# A minibinder against UDP-glucose 4-epimerase

The target was an actinomycete UDP-glucose 4-epimerase, an enzyme that interconverts UDP-glucose and UDP-galactose. The site consisted largely of loops, bordered by helices and strands.

Target sequence: MTTVRVRQCAAAVIGATGFIGSRLVAELTSSGHPVARFNQAHPPVVGGRAAPGLCDAEIVLFLAARLSPALAERHPEQIAAERKLLIDVLEVLRRSGRSPVFVLASSGGTVYSPDVWPPYAESALTRPTSAYGRAKLRLERELLDHAAHVRPVILRLSNVYGPGQRPAHGYGVLSHWLDAAARRQPIRVFGDPDVVRDYVHVDDVAGILTTLHRRTADTGLDGIPAVLNVGSGAPTSLNDLLGIVSTVVDRRIEVVREGGRQFDRRGNWLDSSLAHATLGWKAQIGLTDGVRECWRHLLDERAGR

Starting 70-residue binder: MKVTYDPDDKSQYFYFKDDEGRNIEAEVNSENQGIVVFRLDDDGKKPNLIEDDDEVEKNLDLLNKLLDEQ

Computed backbone of the complex, before any changes:
Amino acid sequence: MTTVRVRQCAAAVIGATGFIGSRLVAELTSSGHPVARFNQAHPPVVGGRAAPGLCDAEIVLFLAARLSPALAERHPEQIAAERKLLIDVLEVLRRSGRSPVFVLASSGGTVYSPDVWPPYAESALTRPTSAYGRAKLRLERELLDHAAHVRPVILRLSNVYGPGQRPAHGYGVLSHWLDAAARRQPIRVFGDPDVVRDYVHVDDVAGILTTLHRRTADTGLDGIPAVLNVGSGAPTSLNDLLGIVSTVVDRRIEVVREGGRQFDRRGNWLDSSLAHATLGWKAQIGLTDGVRECWRHLLDERAGR
Amino acid sequence: MKVTYDPDDKSQYFYFKDDEGRNIEAEVNSENQGIVVFRLDDDGKKPNLIEDDDEVEKNLDLLNKLLDEQ
Repeated sequence: MTTVRVRQCAAAVIGATGFIGSRLVAELTSSGHPVARFNQAHPPVVGGRAAPGLCDAEIVLFLAARLSPALAERHPEQIAAERKLLIDVLEVLRRSGRSPVFVLASSGGTVYSPDVWPPYAESALTRPTSAYGRAKLRLERELLDHAAHVRPVILRLSNVYGPGQRPAHGYGVLSHWLDAAARRQPIRVFGDPDVVRDYVHVDDVAGILTTLHRRTADTGLDGIPAVLNVGSGAPTSLNDLLGIVSTVVDRRIEVVREGGRQFDRRGNWLDSSLAHATLGWKAQIGLTDGVRECWRHLLDERAGR
Repeated sequence: MKVTYDPDDKSQYFYFKDDEGRNIEAEVNSENQGIVVFRLDDDGKKPNLIEDDDEVEKNLDLLNKLLDEQ
């Protein structure tokens, strides 16, 4: 009796131990695919030479994890190091003669011009106003300049959330609010609670990555645009999010408004219809269910302390 | 506690001392509500990211206490 198996497709994941990368690695390895895993301790390029597994990959996923967008202003050397890493990887791939699919995690939350009204389509004007957004757009340009020897796919992610995000790493609102609730501390809201963002579950992000991996193994990516938004497409205010957290958390929550700065009052959420039209992808995890998963995971972690 | 605002990165910065008298800087980004905690050197100039989960949690508790005392 022959068991039907999915075609093996070698992947290289840069940022394999990060928030997104670890979810992707778990999915690919549980499905029996070869995965070369790279991080700071196991770099993909050493002394100008590709580490084992990089040049065998049919798809390379550049998912380098950063601790916080805010760190980009304070540590410009990290920006330069990330760009150098991308260039070094692209150069060894060029010299190898291989033409893998190359996926770059970019930021749909920071690259679009604040003068454009959301939801942002991929055709919207890019004009980042932060060091993080400028750095990400520069990486996009670098990758696109190498399209002669790799097949670029740029994923402009919205605010990725999910189980395992810790406050210690400067991740966004849910990690901080849920941690406060778990520790019976007030949820503190800074600034305008009507600000609107797009929150996409990390497993939905892993889903577009595995879709790209599967397409690479099967038919290739002919006809797939080089730039795709990856977001829920659902505008969610901080007030909406507070309502969701209140529904999910099984204890009394105190909410404290901190006096705050009025930043850009324009919302920021993505039009992901291009990913849907070209890859059949859309976010499938509703925010309430995703937050409930995050809450349960956090309680389990704290119980194991 | 000293509080400043940087319009370039759109973050508020909170400055306080930890239980050992070390200078702490907490950066709060109001767009995503993220909080990052740094230990400053003795001159108060060089931020060093605090990555230890227990140390971060302790400093967030201290920040929370200081905010409550306002």

All structures and binding effects here were computed, not measured in a laboratory. Each variant mutated the baseline, the best binder up to that point.

## The central strand and its neighbours

Binding with Gly34Thr and Asp68Ser was predicted to improve. On the binder's fourth strand, Gly34 had only grazed target Tyr171, whereas threonine packed against it, plausibly filling empty space. At the helix end, Ser68 replaced a salt bridge to target Arg188 with a hydrogen bond. Both mutations entered the baseline.

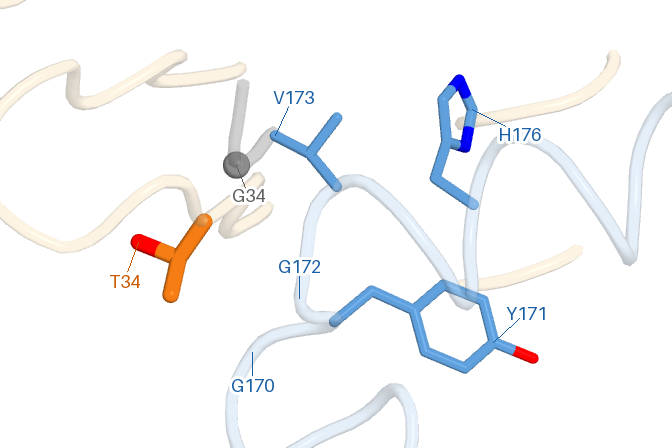
Gly34Thr near target Gly170, Tyr171 and Gly172, with the old side chain gray, the new one orange and target residues blue. The close-ups each come from a single predicted structure, whose polar contacts are dashed; the text goes by what most predictions agree on, which may be fewer bonds.

Next came Asn32Ser with Pro47Asn, which greatly worsened predicted binding. Loop residue Ser32 gained packing on target Pro69 and a backbone hydrogen bond to target Asn159. On the fifth strand, Asn47 still hydrogen-bonded to target His75 but lost proline's packing against it and Arg74, possibly the greater cost.

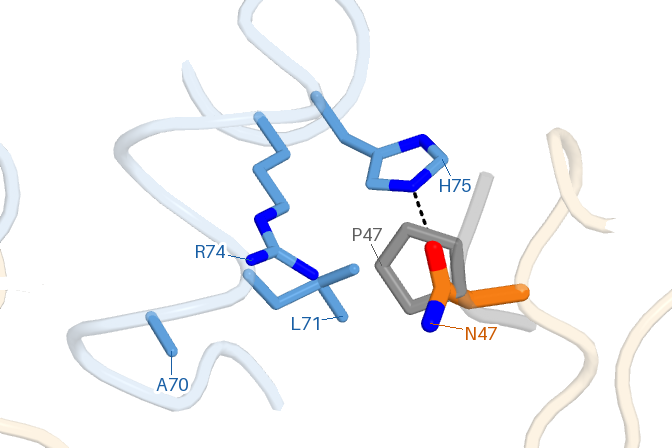
Pro47Asn beside target Arg74 and His75.

The Phe14Tyr, Leu60Tyr and Asn64Ser form was predicted to grip less tightly. Strand residue 14 drew away from target Phe190. In the helix, Tyr60 kept leucine's contacts with target Tyr171 and His176, while the shorter Ser64 held target Arg188 but lost Gln185 and Pro186. No single cause stood out.

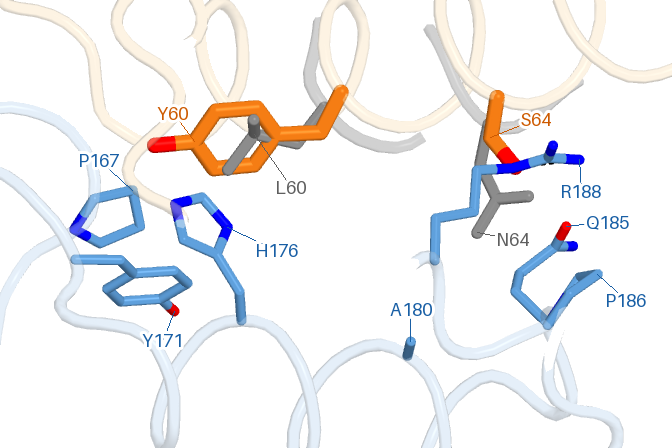
Asn64Ser and Leu60Tyr near target Tyr171, His176, Gln185 and Arg188.

## The helix and the edges of the sheet

The Glu27Val and Glu57Ile variant enhanced predicted affinity and became the baseline. On the third strand, Val27 kept packing on target Ala70 but gave up a hydrogen bond to its backbone. In the helix, Glu57 had paired with target Arg183 while lying near the like-charged Asp179; isoleucine packed on target Pro167 instead. Nonpolar packing may have served better than these mixed polar contacts.

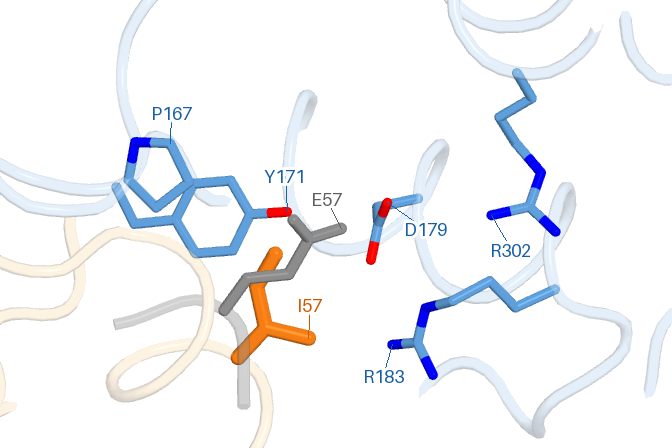
Glu57Ile among target Pro167, Asp179 and Arg183.

When Ser11Ala, Asn32Asp and Asp53Glu were introduced, the modelled complex was weaker. Strand residue 11 lost its faint contact with target Phe263, and Asp32 still rested on target Pro69. In the helix, Glu53 kept the salt bridge to target Arg166 but lost aspartate's hydrogen bond to the target Ala168 backbone, suggesting that length mattered as well as charge.

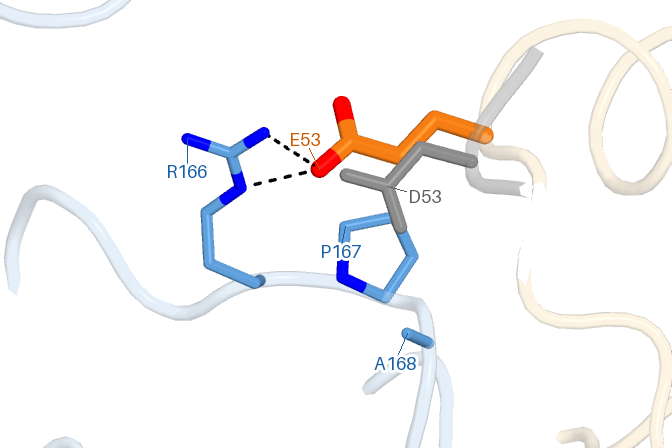
Asp53Glu beside target Arg166, Pro167 and Ala168.

## The central loop and the aromatic patch

Binding with Asn32Thr and Thr34Gly was predicted to worsen. Thr32 touched target Pro69 as asparagine had. Returning position 34 to glycine removed its packing on target Gly170 and Tyr171, the likelier explanation.

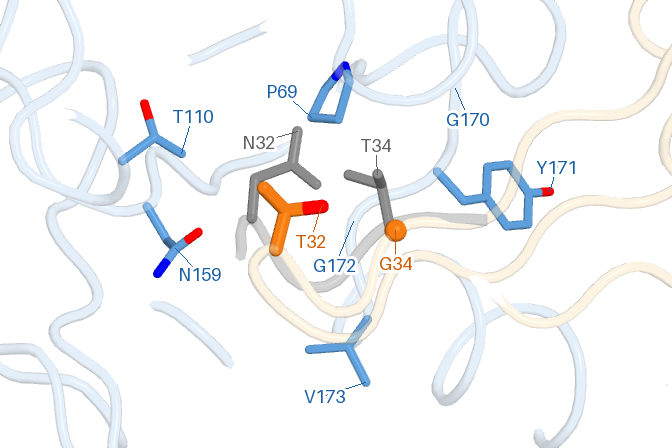
Thr34Gly and Asn32Thr near target Pro69, Gly170 and Tyr171.

Ile35Glu came with Leu60Met, a pairing that sharply worsened computed binding. On the fourth strand, Glu35 kept the backbone hydrogen bond to target Tyr171 and added a hydrogen bond to target His176, but no longer packed on target Phe190. Met60 lost leucine's packing on target Tyr171 and His176. This aromatic patch probably suited nonpolar bulk better than a charge.

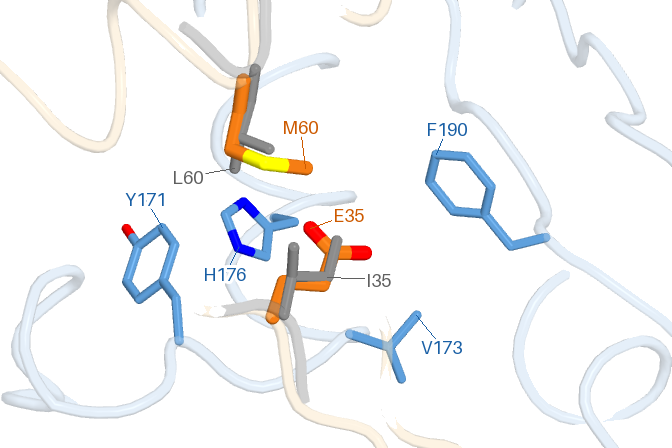
Ile35Glu and Leu60Met by target Tyr171, His176 and Phe190.

The Tyr5Met, Ile35Ala and Ser68Asn form was predicted to grip far less tightly. On the first strand, Met5 lost tyrosine's packing on target Arg261 and Phe263. Ala35 kept its backbone bond but was too short to reach target His176 and Phe190. Asn68 preserved the hydrogen bond to target Arg188, making the lost packing the main suspect.

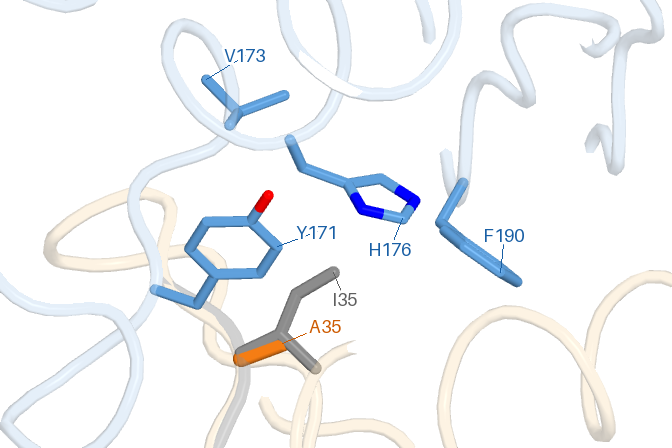
Ile35Ala facing target Tyr171, His176 and Phe190.

The Glu31Asp, Asn32Thr and Asn64Ser variant raised predicted affinity and was carried forward. In the loop, Asp31 traded a hydrogen bond to target Ser130 for a salt bridge to target Arg197, despite nearing target Asp264. The backbones of binder residues 31 and 32 both gained hydrogen bonds to target Asn159, and Ser64 added packing on target Arg188. Asn32Thr and Asn64Ser had each appeared in weaker variants, so Asp31 was a plausible contributor, though it was never tested alone.

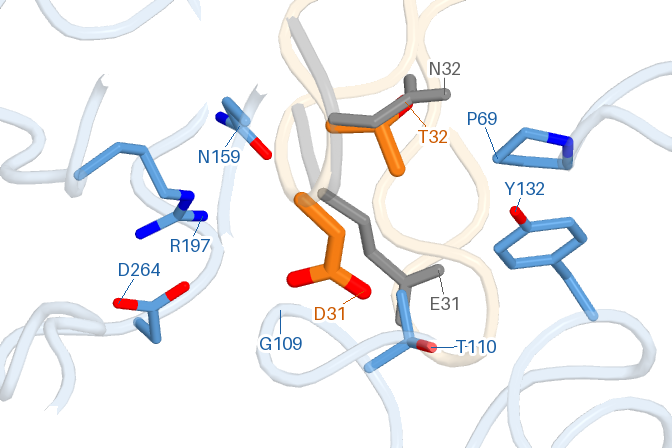
Glu31Asp and Asn32Thr near target Pro69, Asn159, Arg197 and Asp264.

When Phe14Leu and Leu60Phe were introduced, predicted binding was about the same, and the baseline stayed. Leu14 only brushed target Phe190, so phenylalanine's packing there seemed dispensable. Phe60 covered target Tyr171 and His176 as leucine had.

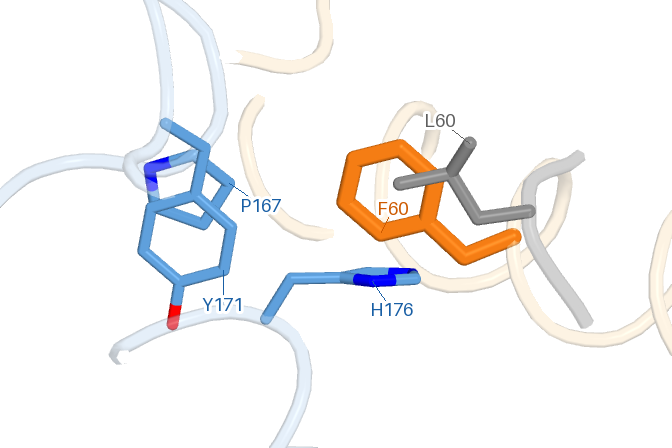
Leu60Phe against target Tyr171 and His176.

## The fourth strand and the periphery

Binding with Gln33Asn and Ile50Glu worsened in the prediction. At the start of the fourth strand, the shorter Asn33 kept its backbone bond to target Val173, but exchanged packing on target Tyr199 and Leu238 for a hydrogen bond to Tyr199. Binder Asp31 also lost its bond to target Asn159. Loop residue 50 lost only a marginal contact with target Ala168, so glutamine's reach may have mattered more.

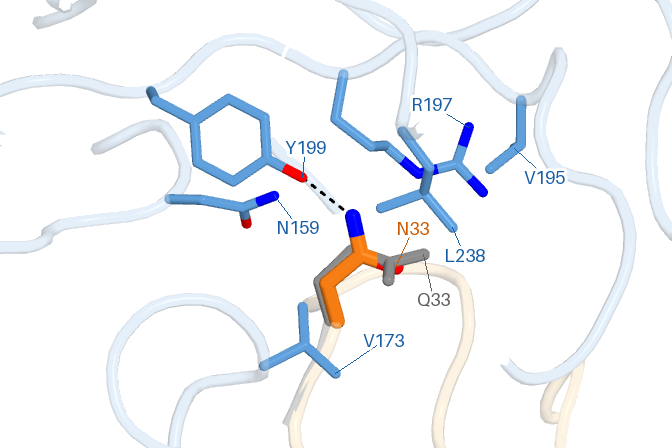
Gln33Asn among target Val173, Tyr199 and Leu238.

Phe14Tyr with Leu49Met left predicted binding essentially unchanged, and neither was kept. This time Tyr14 stayed against target Phe190. On the fifth strand, Met49 merely skimmed target Leu71 and Ala168, offering little more than leucine.

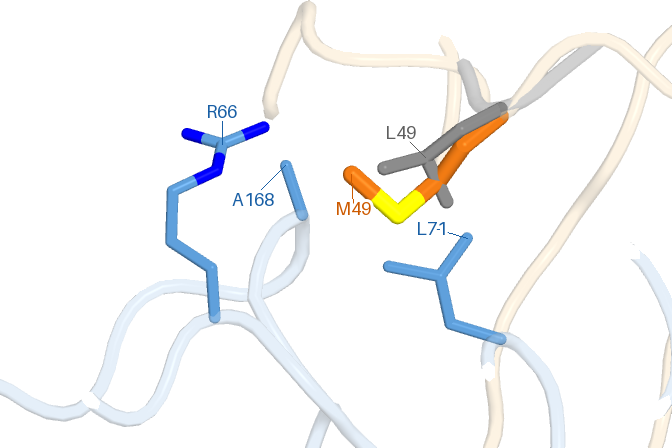
Leu49Met near target Leu71 and Ala168.

The Thr34Ala and Asp61Met form was expected to grip much less tightly. Like glycine, Ala34 failed to pack on target Gly170 and Tyr171. In the helix, the uncharged Met61 lay against target Arg183 without aspartate's salt bridge. Either loss could have contributed.

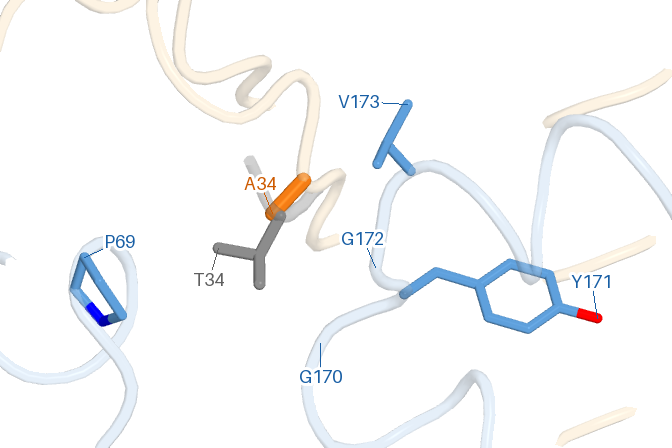
Thr34Ala beside target Gly170, Tyr171 and Gly172.

The Pro7Met and Phe14Met variant was roughly neutral for predicted affinity and was not adopted. Met14 retained contact with target Phe190. Loop residue Met7 gained packing on target Arg261, while binder Tyr5 lost its packing there and on target Phe263, perhaps an even trade.

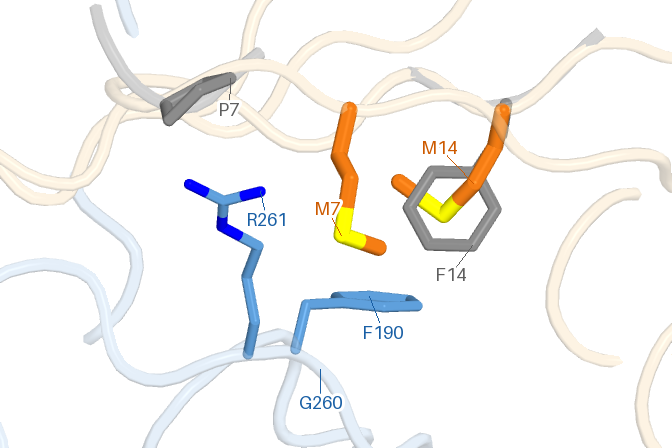
Pro7Met and Phe14Met near target Phe190 and Arg261, with the old binder laid onto the new pose.

## What the target favors

The best design carried Glu27Val, Glu31Asp, Asn32Thr, Gly34Thr, Glu57Ile, Asn64Ser and Asp68Ser. Its interface was modelled with confidence, and it was predicted to bind far better than the starting binder.

Final sequence: MKVTYDPDDKSQYFYFKDDEGRNIEAVVNSDTQTIVVFRLDDDGKKPNLIEDDDEVIKNLDLLSKLLSEQ

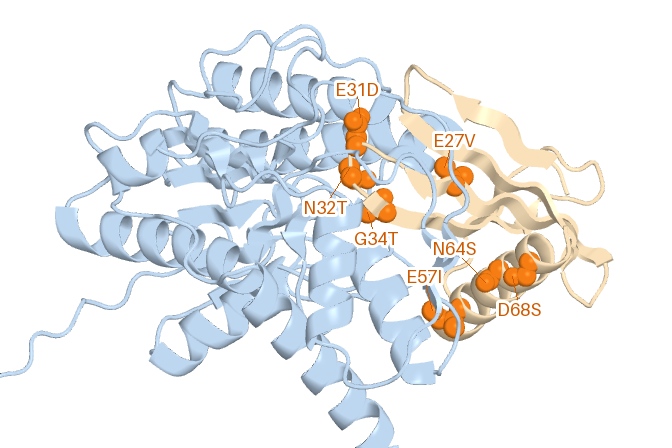
The final complex, with the target pale blue, the binder pale orange and side chains changed from the start as orange spheres.

Because mutations came in groups, individual preferences remain inferences. The predictions favored a binder strand with backbone bonds to target Tyr171 and Val173, carrying a long glutamine at 33, threonine at 34 and a bulky nonpolar residue at 35. Leucine or phenylalanine suited binder position 60 against target Tyr171 and His176. They also favored nonpolar residues at binder positions 27 and 57, aspartates at 31, 53 and 61 facing target arginines, and serines at 64 and 68 beside target Arg188. Binder position 14 tolerated several large side chains.

The predictions argued against shrinking binder residues 33 to 35, placing a charge at 35, lengthening Asp53, neutralizing Asp61, or giving up the packing of Tyr5 or Pro47 without a replacement contact.